The binder covers a mostly helical surface of HspR, a MerR family transcriptional regulator from Micrococcales, where charged side chains lie among hydrophobic ones. The binder is a nanobody, and both chains are numbered sequentially rather than by an antibody scheme. All structures and binding effects here, however believable, are computed and have not been measured.

Target: MDADTPVFAIAAAAKLSGLHPQTLRQYDRIGLVVPGRTPGGSRRYSHRNIEQLREVAQLSSEGVSLPAIARLLDLEDENRMLRDRVIALESALRAERENRPGVRVFAAGAAGVVPMPTGRRIRRSTELVLWSPRSGA

Starting nanobody: EVQLVESGGGVVQPGGSLRLSCAASGSIFSLYSMAWYRQAPGKQRELVALILTDGIKGSADSVKGRFTISRVNAKDTVYLQMNSLRPEDTALYYCYMLRLRGLSESHYWGQGTLVTVSS

Backbone model:
């Protein structure tokens, strides 16, 4: 998140990446490397954006097509967003477990999920099962 | 285990100087770009300066001309020379390192070192 903080104007980002400003604009337009914007609409590039620009240039010089590079960048962005969401959900779950007496536990079975009475131990080896993955059953 | 340990923070009068250090371990330091970030109370963490693997540097406009980032790969260490300090530079300063490998990202944060600029 913090490496996404937009800082560098396009001239500075061009210098840092070794690319021309017009290349940076082109990469923005085609969605390859998309910087942040000021309220006035000016492009601002983050630390991560600079590394992305440099890696794009490297991969392109090795013969990797721009569409392939774009797909890799999209996948990395999605992966990062999902990791951030997992961290947030884990934090919220931890806080809920600490703040709510009698955490409800649901037992999953072949007929679906059934509620269990709050505060009862179901089994000594299973203290908390919110949602279980199901395999083929 | 990758670790970043900052040092060199302290209390200094306006117009003074400090040099921050960040020692890295548990990684191949030369493969990472390095940066300093800062967070003042009640504010978002912001980039201060970065230095790329080939030594090319950049800094935020608010510190340009006053702060200089440098690295010594043989010591696995990045530095921030902070000159002409102002009260608005008061913040917790964090070391950060970042690497993309085939666009896959690795990054690590230090725990921060406090810089207080007050008269």
């Amino acid at each position: 998140m913090d490496a996404d903080t937009p800082v560098f104007a396009i001239a500075a980002a061009a210098k840092l990446s070794g690319l021309h400003p017009q290349t940076l604009r082109q990469y923005d337009r085609i969605g390859l490397v998309v910087p942040g914007r000021t309220p006035g609409g000016s492009r601002r590039y983050s630390h991560r954006n600079i590394e992305q620009l440099r890696e794009v240039a490297q991969l392109s010089s090795e013969g990797v097509s721009l569409p392939a590079i774009a797909r890799l960048l999209d996948l990395e962005d999605e992966n990062r967003m999902l990791r951030d969401r997992v961290i947030a959900l884990e934090s919220a779950l931890r806080a809920e477990r600490e703040n709510r007496p009698g955490v409800r536990v649901f037992a999953a079975g072949a007929a679906g999920v059934v509620p269990m009475p709050t505060g009862r131990r179901i089994r000594r080896s299973t203290e908390l099962v919110l949602w279980s993955p199901r395999s083929g059953a | 285990e990758v670790q970043l340990v900052e040092s060199g923070g302290g209390v200094v009068q306006p117009g003074g100087s400090l040099r921050l250090s960040c020692a890295a371990s548990g990684s191949i330091f030369s493969l990472y770009s390095m940066a300093w970030y800062r967070q003042a109370p009640g504010k978002q963490r912001e980039l201060v300066a970065l230095i790329l693997t080939d030594g090319i540097k950049g800094s935020a406009d608010s510190v340009k001309g006053r702060f200089t980032i440098s690295r010594v790969n043989a010591k696995d260490t990045v530095y921030l020379q902070m000159n002409s300090l102002r009260p608005e530079d008061t913040a917790l300063y964090y070391c950060y390192m970042l690497r993309l490998r085939g666009l896959s990202e690795s990054h690590y944060w230090g725990q921060g070192t406090l810089v207080t600029v007050s008269s």

Every mutation is in the binder, and each variant is made from and compared with the best design so far.

Suppose S33R, L98Q and S104T were present. Would the nanobody become a poorer binder?

Prediction: Yes, a much poorer one, with no reliable pose. In the starting design, CDR1's S33 hydrogen-bonds to target H47 and E51, and CDR3's L98 rests against the same pair, while S104 only grazes the target. A long arginine and a polar glutamine may fit this shared spot badly.

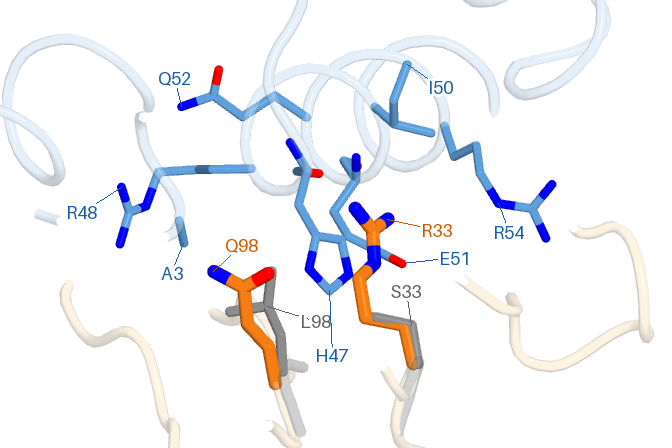
S33R and L98Q overlaid on the earlier pose near target H47 and E51, with old side chains gray, new ones orange and target residues blue. Dashes in these pictures mark polar contacts in a single prediction; the text goes by what most predictions agree on, which may be fewer bonds.

Consider D54A with L103F. Does the pair raise, lower or preserve binding?

Prediction: It lowers binding sharply, and no dependable pose emerges. Alanine removes the salt bridge from CDR2's D54 to target R54. Phenylalanine replaces a CDR3 leucine nestled against target E55, L59, L72 and L73. Either change, or both, could be responsible.

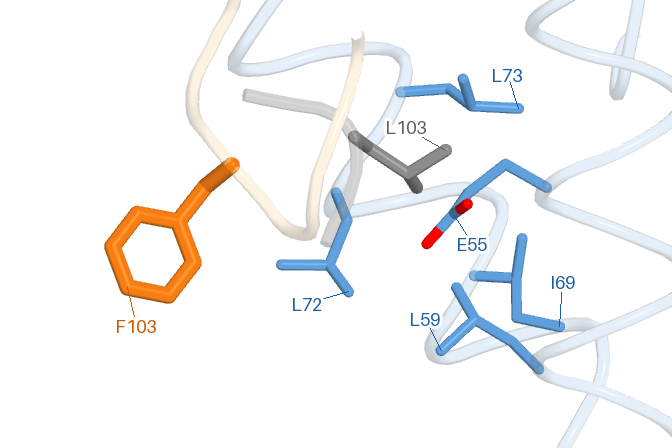
L103F overlaid on the earlier pose beside target E55, L59, L72 and L73.

Could you tell me whether the variant with L52F, T53Q and L100F loses or gains affinity?

Prediction: It loses affinity. In CDR2, F52 keeps leucine's contacts with target L16, I50 and R54 and adds E51, to which Q53 now hydrogen-bonds. In CDR3, F100 extends beyond target E51 and Q52 to R48 and E55, while L103 loses its contact with target E55. The added bulk may displace neighbours more than it helps.

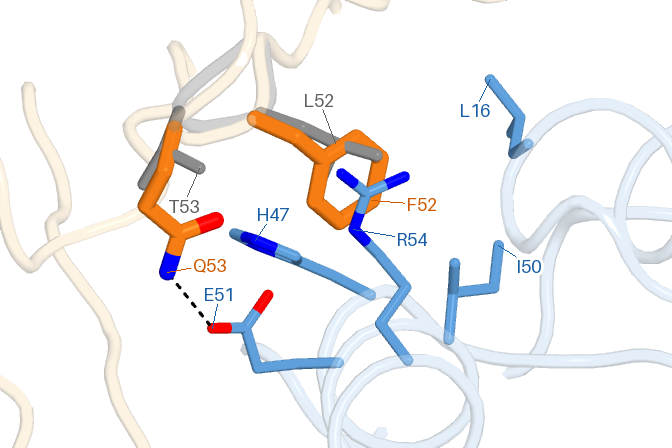
L52F and T53Q beside target L16, I50, E51 and R54.

Is binding better after S33N, Y96H and L100Q, or not?

Prediction: It is far worse, and the model cannot place the binder with confidence. Besides S33, this variant changes two CDR3 residues: Y96, which lay against target A3 and H47, and L100, which lay against target E51 and Q52. Disturbing three contacts around one helix may be too much.

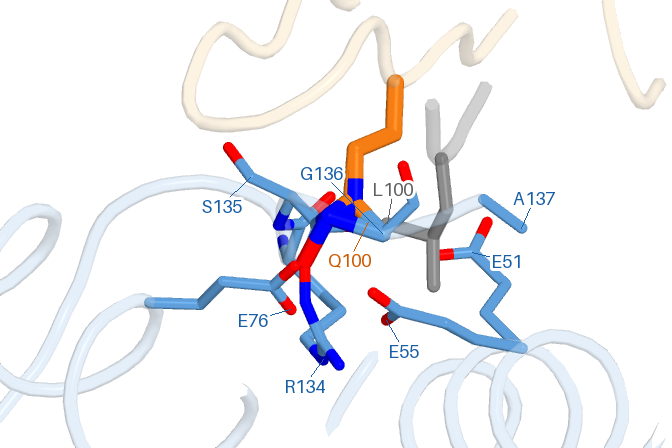
L100Q shown with target E51, E55 and E76.

How do I28D, G58A, L103F and H107Q alter recognition of the target?

Prediction: Recognition is essentially unchanged, and the starting design stays. In CDR2, A58 adds a methyl group against target F8 and L16, and L50 also reaches that leucine. F103 leaves the hydrophobic patch and only brushes target E76, N79 and R83. Positions 28 in CDR1 and 107 in CDR3 make little contact either way. Gains and losses may cancel, and L103F evidently can be tolerated.

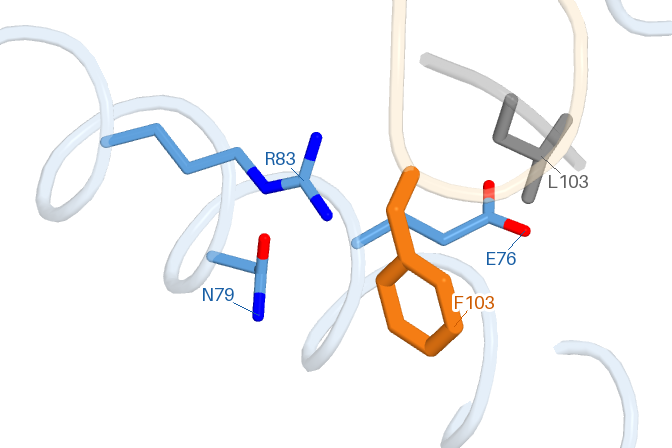
L103F near target E76, N79 and R83, with the old binder overlaid on the new pose.

Would K57S, R101G and G102L disrupt binding?

Prediction: No, they enhance it, and all three carry forward. In CDR3, position 102 trades a backbone hydrogen bond to target E55 for leucine packing against target L72 and E76. L103 gains a backbone hydrogen bond to target R83, although a few contacts elsewhere lapse. Positions 57 and 101 touch only lightly before and after. Moving the glycine may let the loop settle differently.

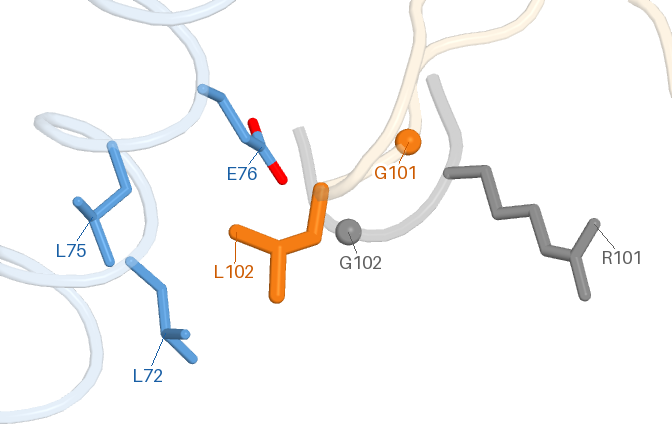
G102L and R101G near target L72, L75 and E76, with the old binder overlaid on the new pose.

Suppose L52R, S57M, L100E and L103S were introduced. Would this make a poorer binder?

Prediction: Yes, far poorer, without a trustworthy pose. S57 made little contact, but three interface leucines become charged or polar. Arginine at 52 would sit near target R54, and glutamate at 100 near target E51, so repulsion plausibly compounds the lost packing.

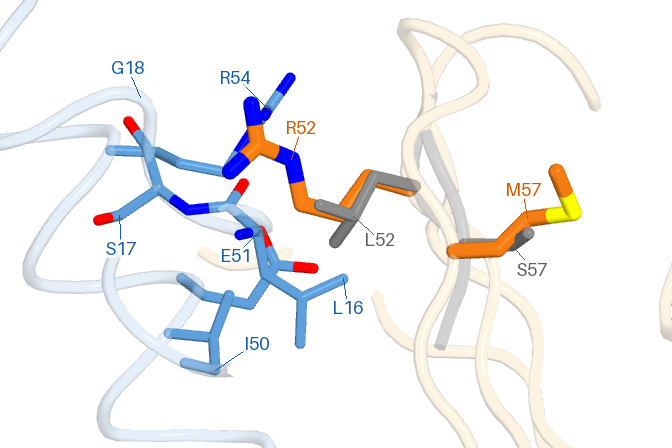
L52R and S57M overlaid on the earlier pose near target L16, I50 and R54.

Consider L50R with L102K. Is binding raised, lowered or preserved?

Prediction: It is greatly lowered, and no convincing pose is found. CDR2's L50 sat against target F8, H47 and I50, and L102 against target L72 and E76. Burying arginine in the first, largely hydrophobic site seems especially costly, though the two mutations are not separated here.

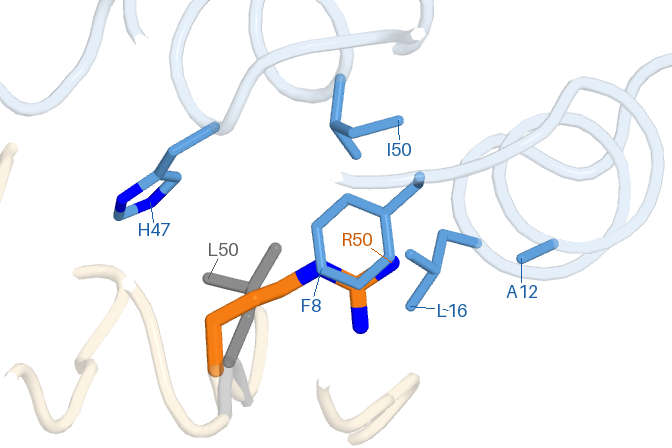
L50R overlaid on the earlier pose among target F8, H47 and I50.

Does the variant with I56L, G58R, L100F and L103V lose or gain affinity?

Prediction: It loses a great deal, and the pose shifts. L56 still meets target L16, while R58 presses on target F8, A12 and L16 where glycine hardly reached. F100 adds target E55 and E76 to its contacts, and the backbone hydrogen bond at 103 moves from target R83 to N79. The larger side chains may push the binder out of position.

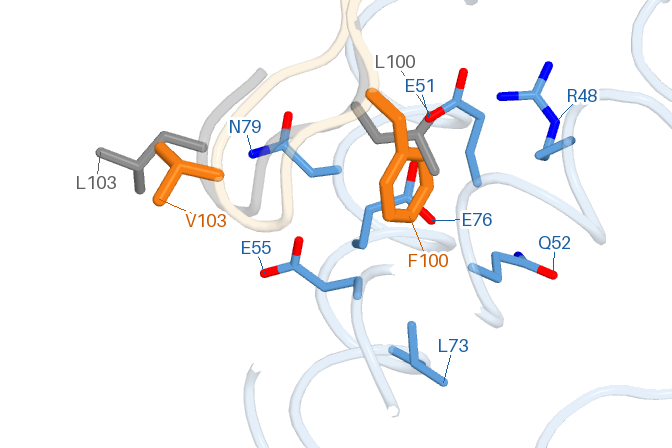
L100F and L103V with target R48, E51, E55, E76 and N79.

Is binding better after L52H and L100Y, or not?

Prediction: No, it is much worse. H52 gives up packing on target L16 and I50 for hydrogen bonds to target E51 and the L16 backbone. Y100 hydrogen-bonds to target E76, but the binder's E105 now also lies near that like charge. The new bonds may not repay the cost of accommodating two rings.

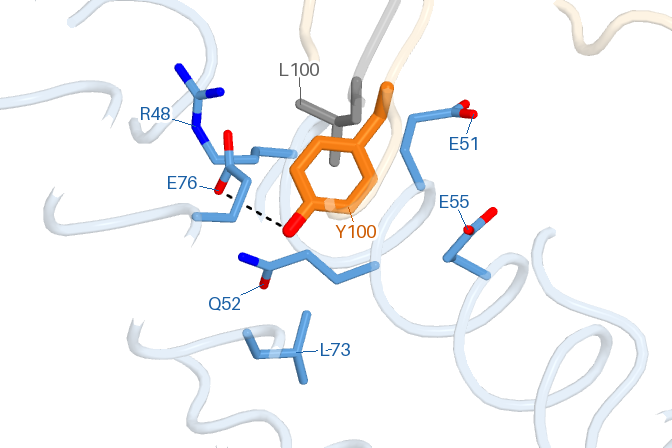
L100Y among target R48, E51, Q52, E55 and E76.

How do L50Y, L52Y, D54F and S59G change recognition?

Prediction: Recognition worsens greatly, and the binder adopts a different pose. Both tyrosines end up against target M1, away from the leucines' hydrophobic patch. F54 loses the salt bridge and takes over target L16, I50 and R54, while position 59 loses its faint touch. Three new aromatic rings in CDR2 probably cannot fit the original arrangement.

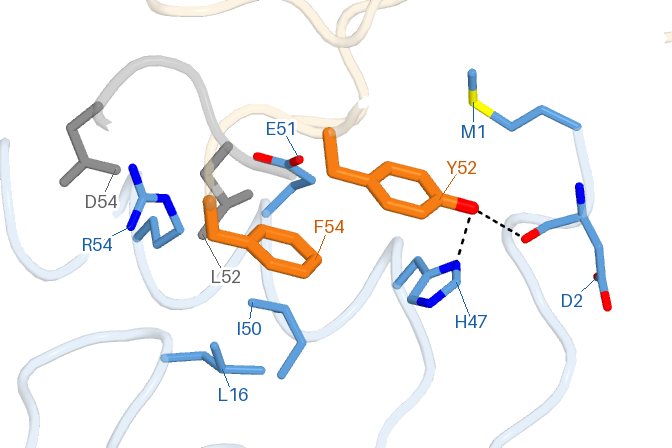
L52Y and D54F with target M1, D2, L16, H47 and R54.

Would S57D, G101I, L103I and S104D disrupt binding?

Prediction: Yes, binding is weakened. D104 gains a salt bridge to target R83, while I103 loses its backbone hydrogen bond to that arginine and leans on target E76. D57 and I101 make only glancing contact, and a few contacts appear elsewhere. These changes do not clearly explain the decline, though losing glycine's flexibility may matter.

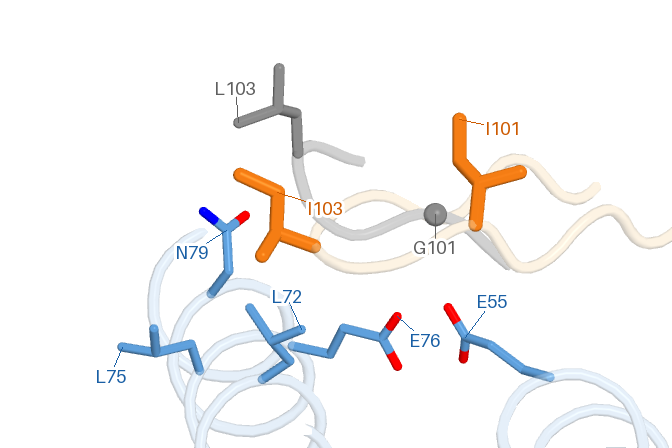
L103I and G101I near target E55, L72 and E76.

Suppose L52V and T53G were present. Would the binder be poorer?

Prediction: No, it is better, and both mutations carry forward. V52 retains only target R54 among leucine's partners, and G53 makes no lasting contact. Further along CDR2, I56 now packs against target K15, and the S57 backbone hydrogen-bonds to it. Smaller residues may let the loop sit closer, consistent with the poor showing of every variant that enlarges position 52.

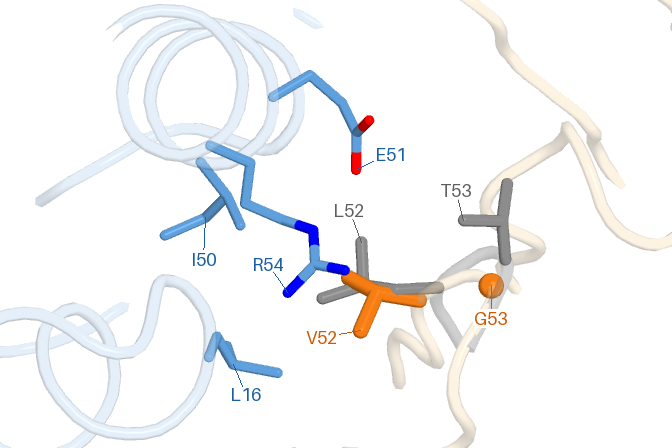
L52V and T53G near target L16, I50, E51 and R54.

Consider I56R, S57R, Y96N and L102N. Do they raise, lower or preserve binding?

Prediction: They raise it, and all four carry forward. R56 exchanges packing for a hydrogen bond to the backbone of target K15, despite lying near positive target R54. R57 loses its backbone bond, and N96 and N102 give up their packing. Framework Y37 now packs on and hydrogen-bonds to target H47, perhaps using room that Y96 vacated. S33 switches from target H47 to R54, which loses its salt bridge with the binder's D54. No single mutation can be credited.

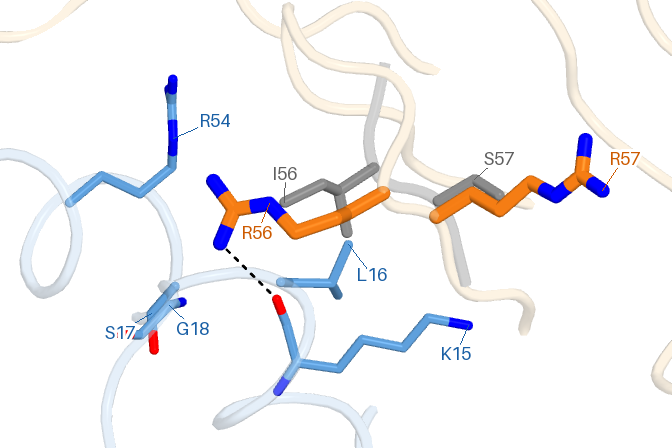
I56R and S57R beside target K15, L16 and R54.

Does the variant with L31G, N102K and S104Q lose or gain affinity?

Prediction: Neither, so the best design so far stays. Position 31 in CDR1 skims target R54 either way, and position 102 moves its light touch from target E76 to E55. Q104 rests on target R83, and R57 gains a backbone hydrogen bond to target K15, without evident benefit. Lysine at 102 is tolerated here, which casts more suspicion on L50R in the earlier pair.

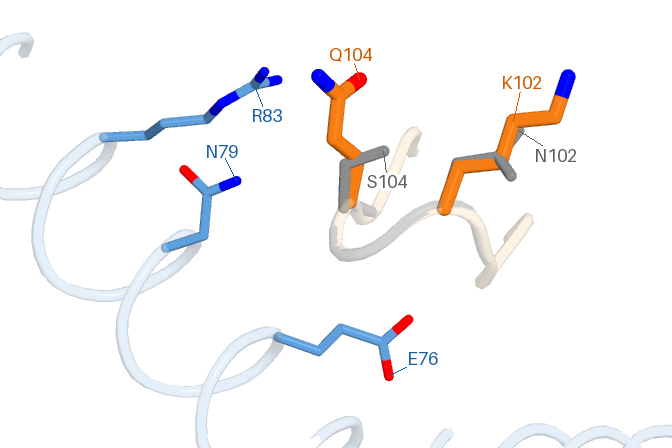
S104Q and N102K near target E76, N79 and R83.

The best design overall carries L52V, T53G, I56R, K57R, Y96N, R101G and G102N relative to the start. It is predicted to bind far better than the starting nanobody, with a confidently modelled interface.

Final nanobody: EVQLVESGGGVVQPGGSLRLSCAASGSIFSLYSMAWYRQAPGKQRELVALIVGDGRRGSADSVKGRFTISRVNAKDTVYLQMNSLRPEDTALYYCNMLRLGNLSESHYWGQGTLVTVSS

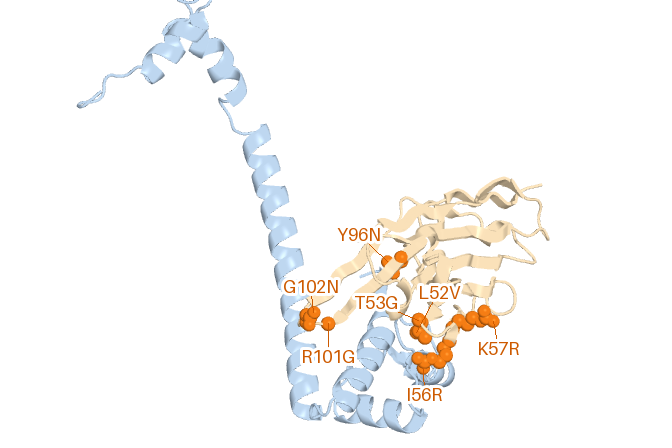
The final complex, with the target pale blue, the binder pale orange and side chains that differ from the start as orange spheres.

The predictions favor a core of modest side chains against the target's H47–R54 helix and nearby F8: leucines at binder positions 50, 98 and 100, and a small hydrogen-bonding serine at 33. Framework residues extend this core, with L47 on target V7 and F8, Y37 on target H47, and Y37, R45 and W109 around target D2. Salt bridges join binder R45 to target D2, binder D61 to target R44, and binder E105 to target R48 and R80.

In the loops, the predictions favor small residues at 52 and 53, a hydrogen-bond donor at 56 for the backbone of target K15, and glycine at 101, whose backbone bonds to target E76. L103 supplies hydrophobic packing on target L72 and L75, while 102 accepts varied side chains. Although the mutations come in groups, the recurring things to avoid are rings or charges at 50, 52 and 100, and replacing S33. Extra contacts alone do not ensure better predicted binding to this surface.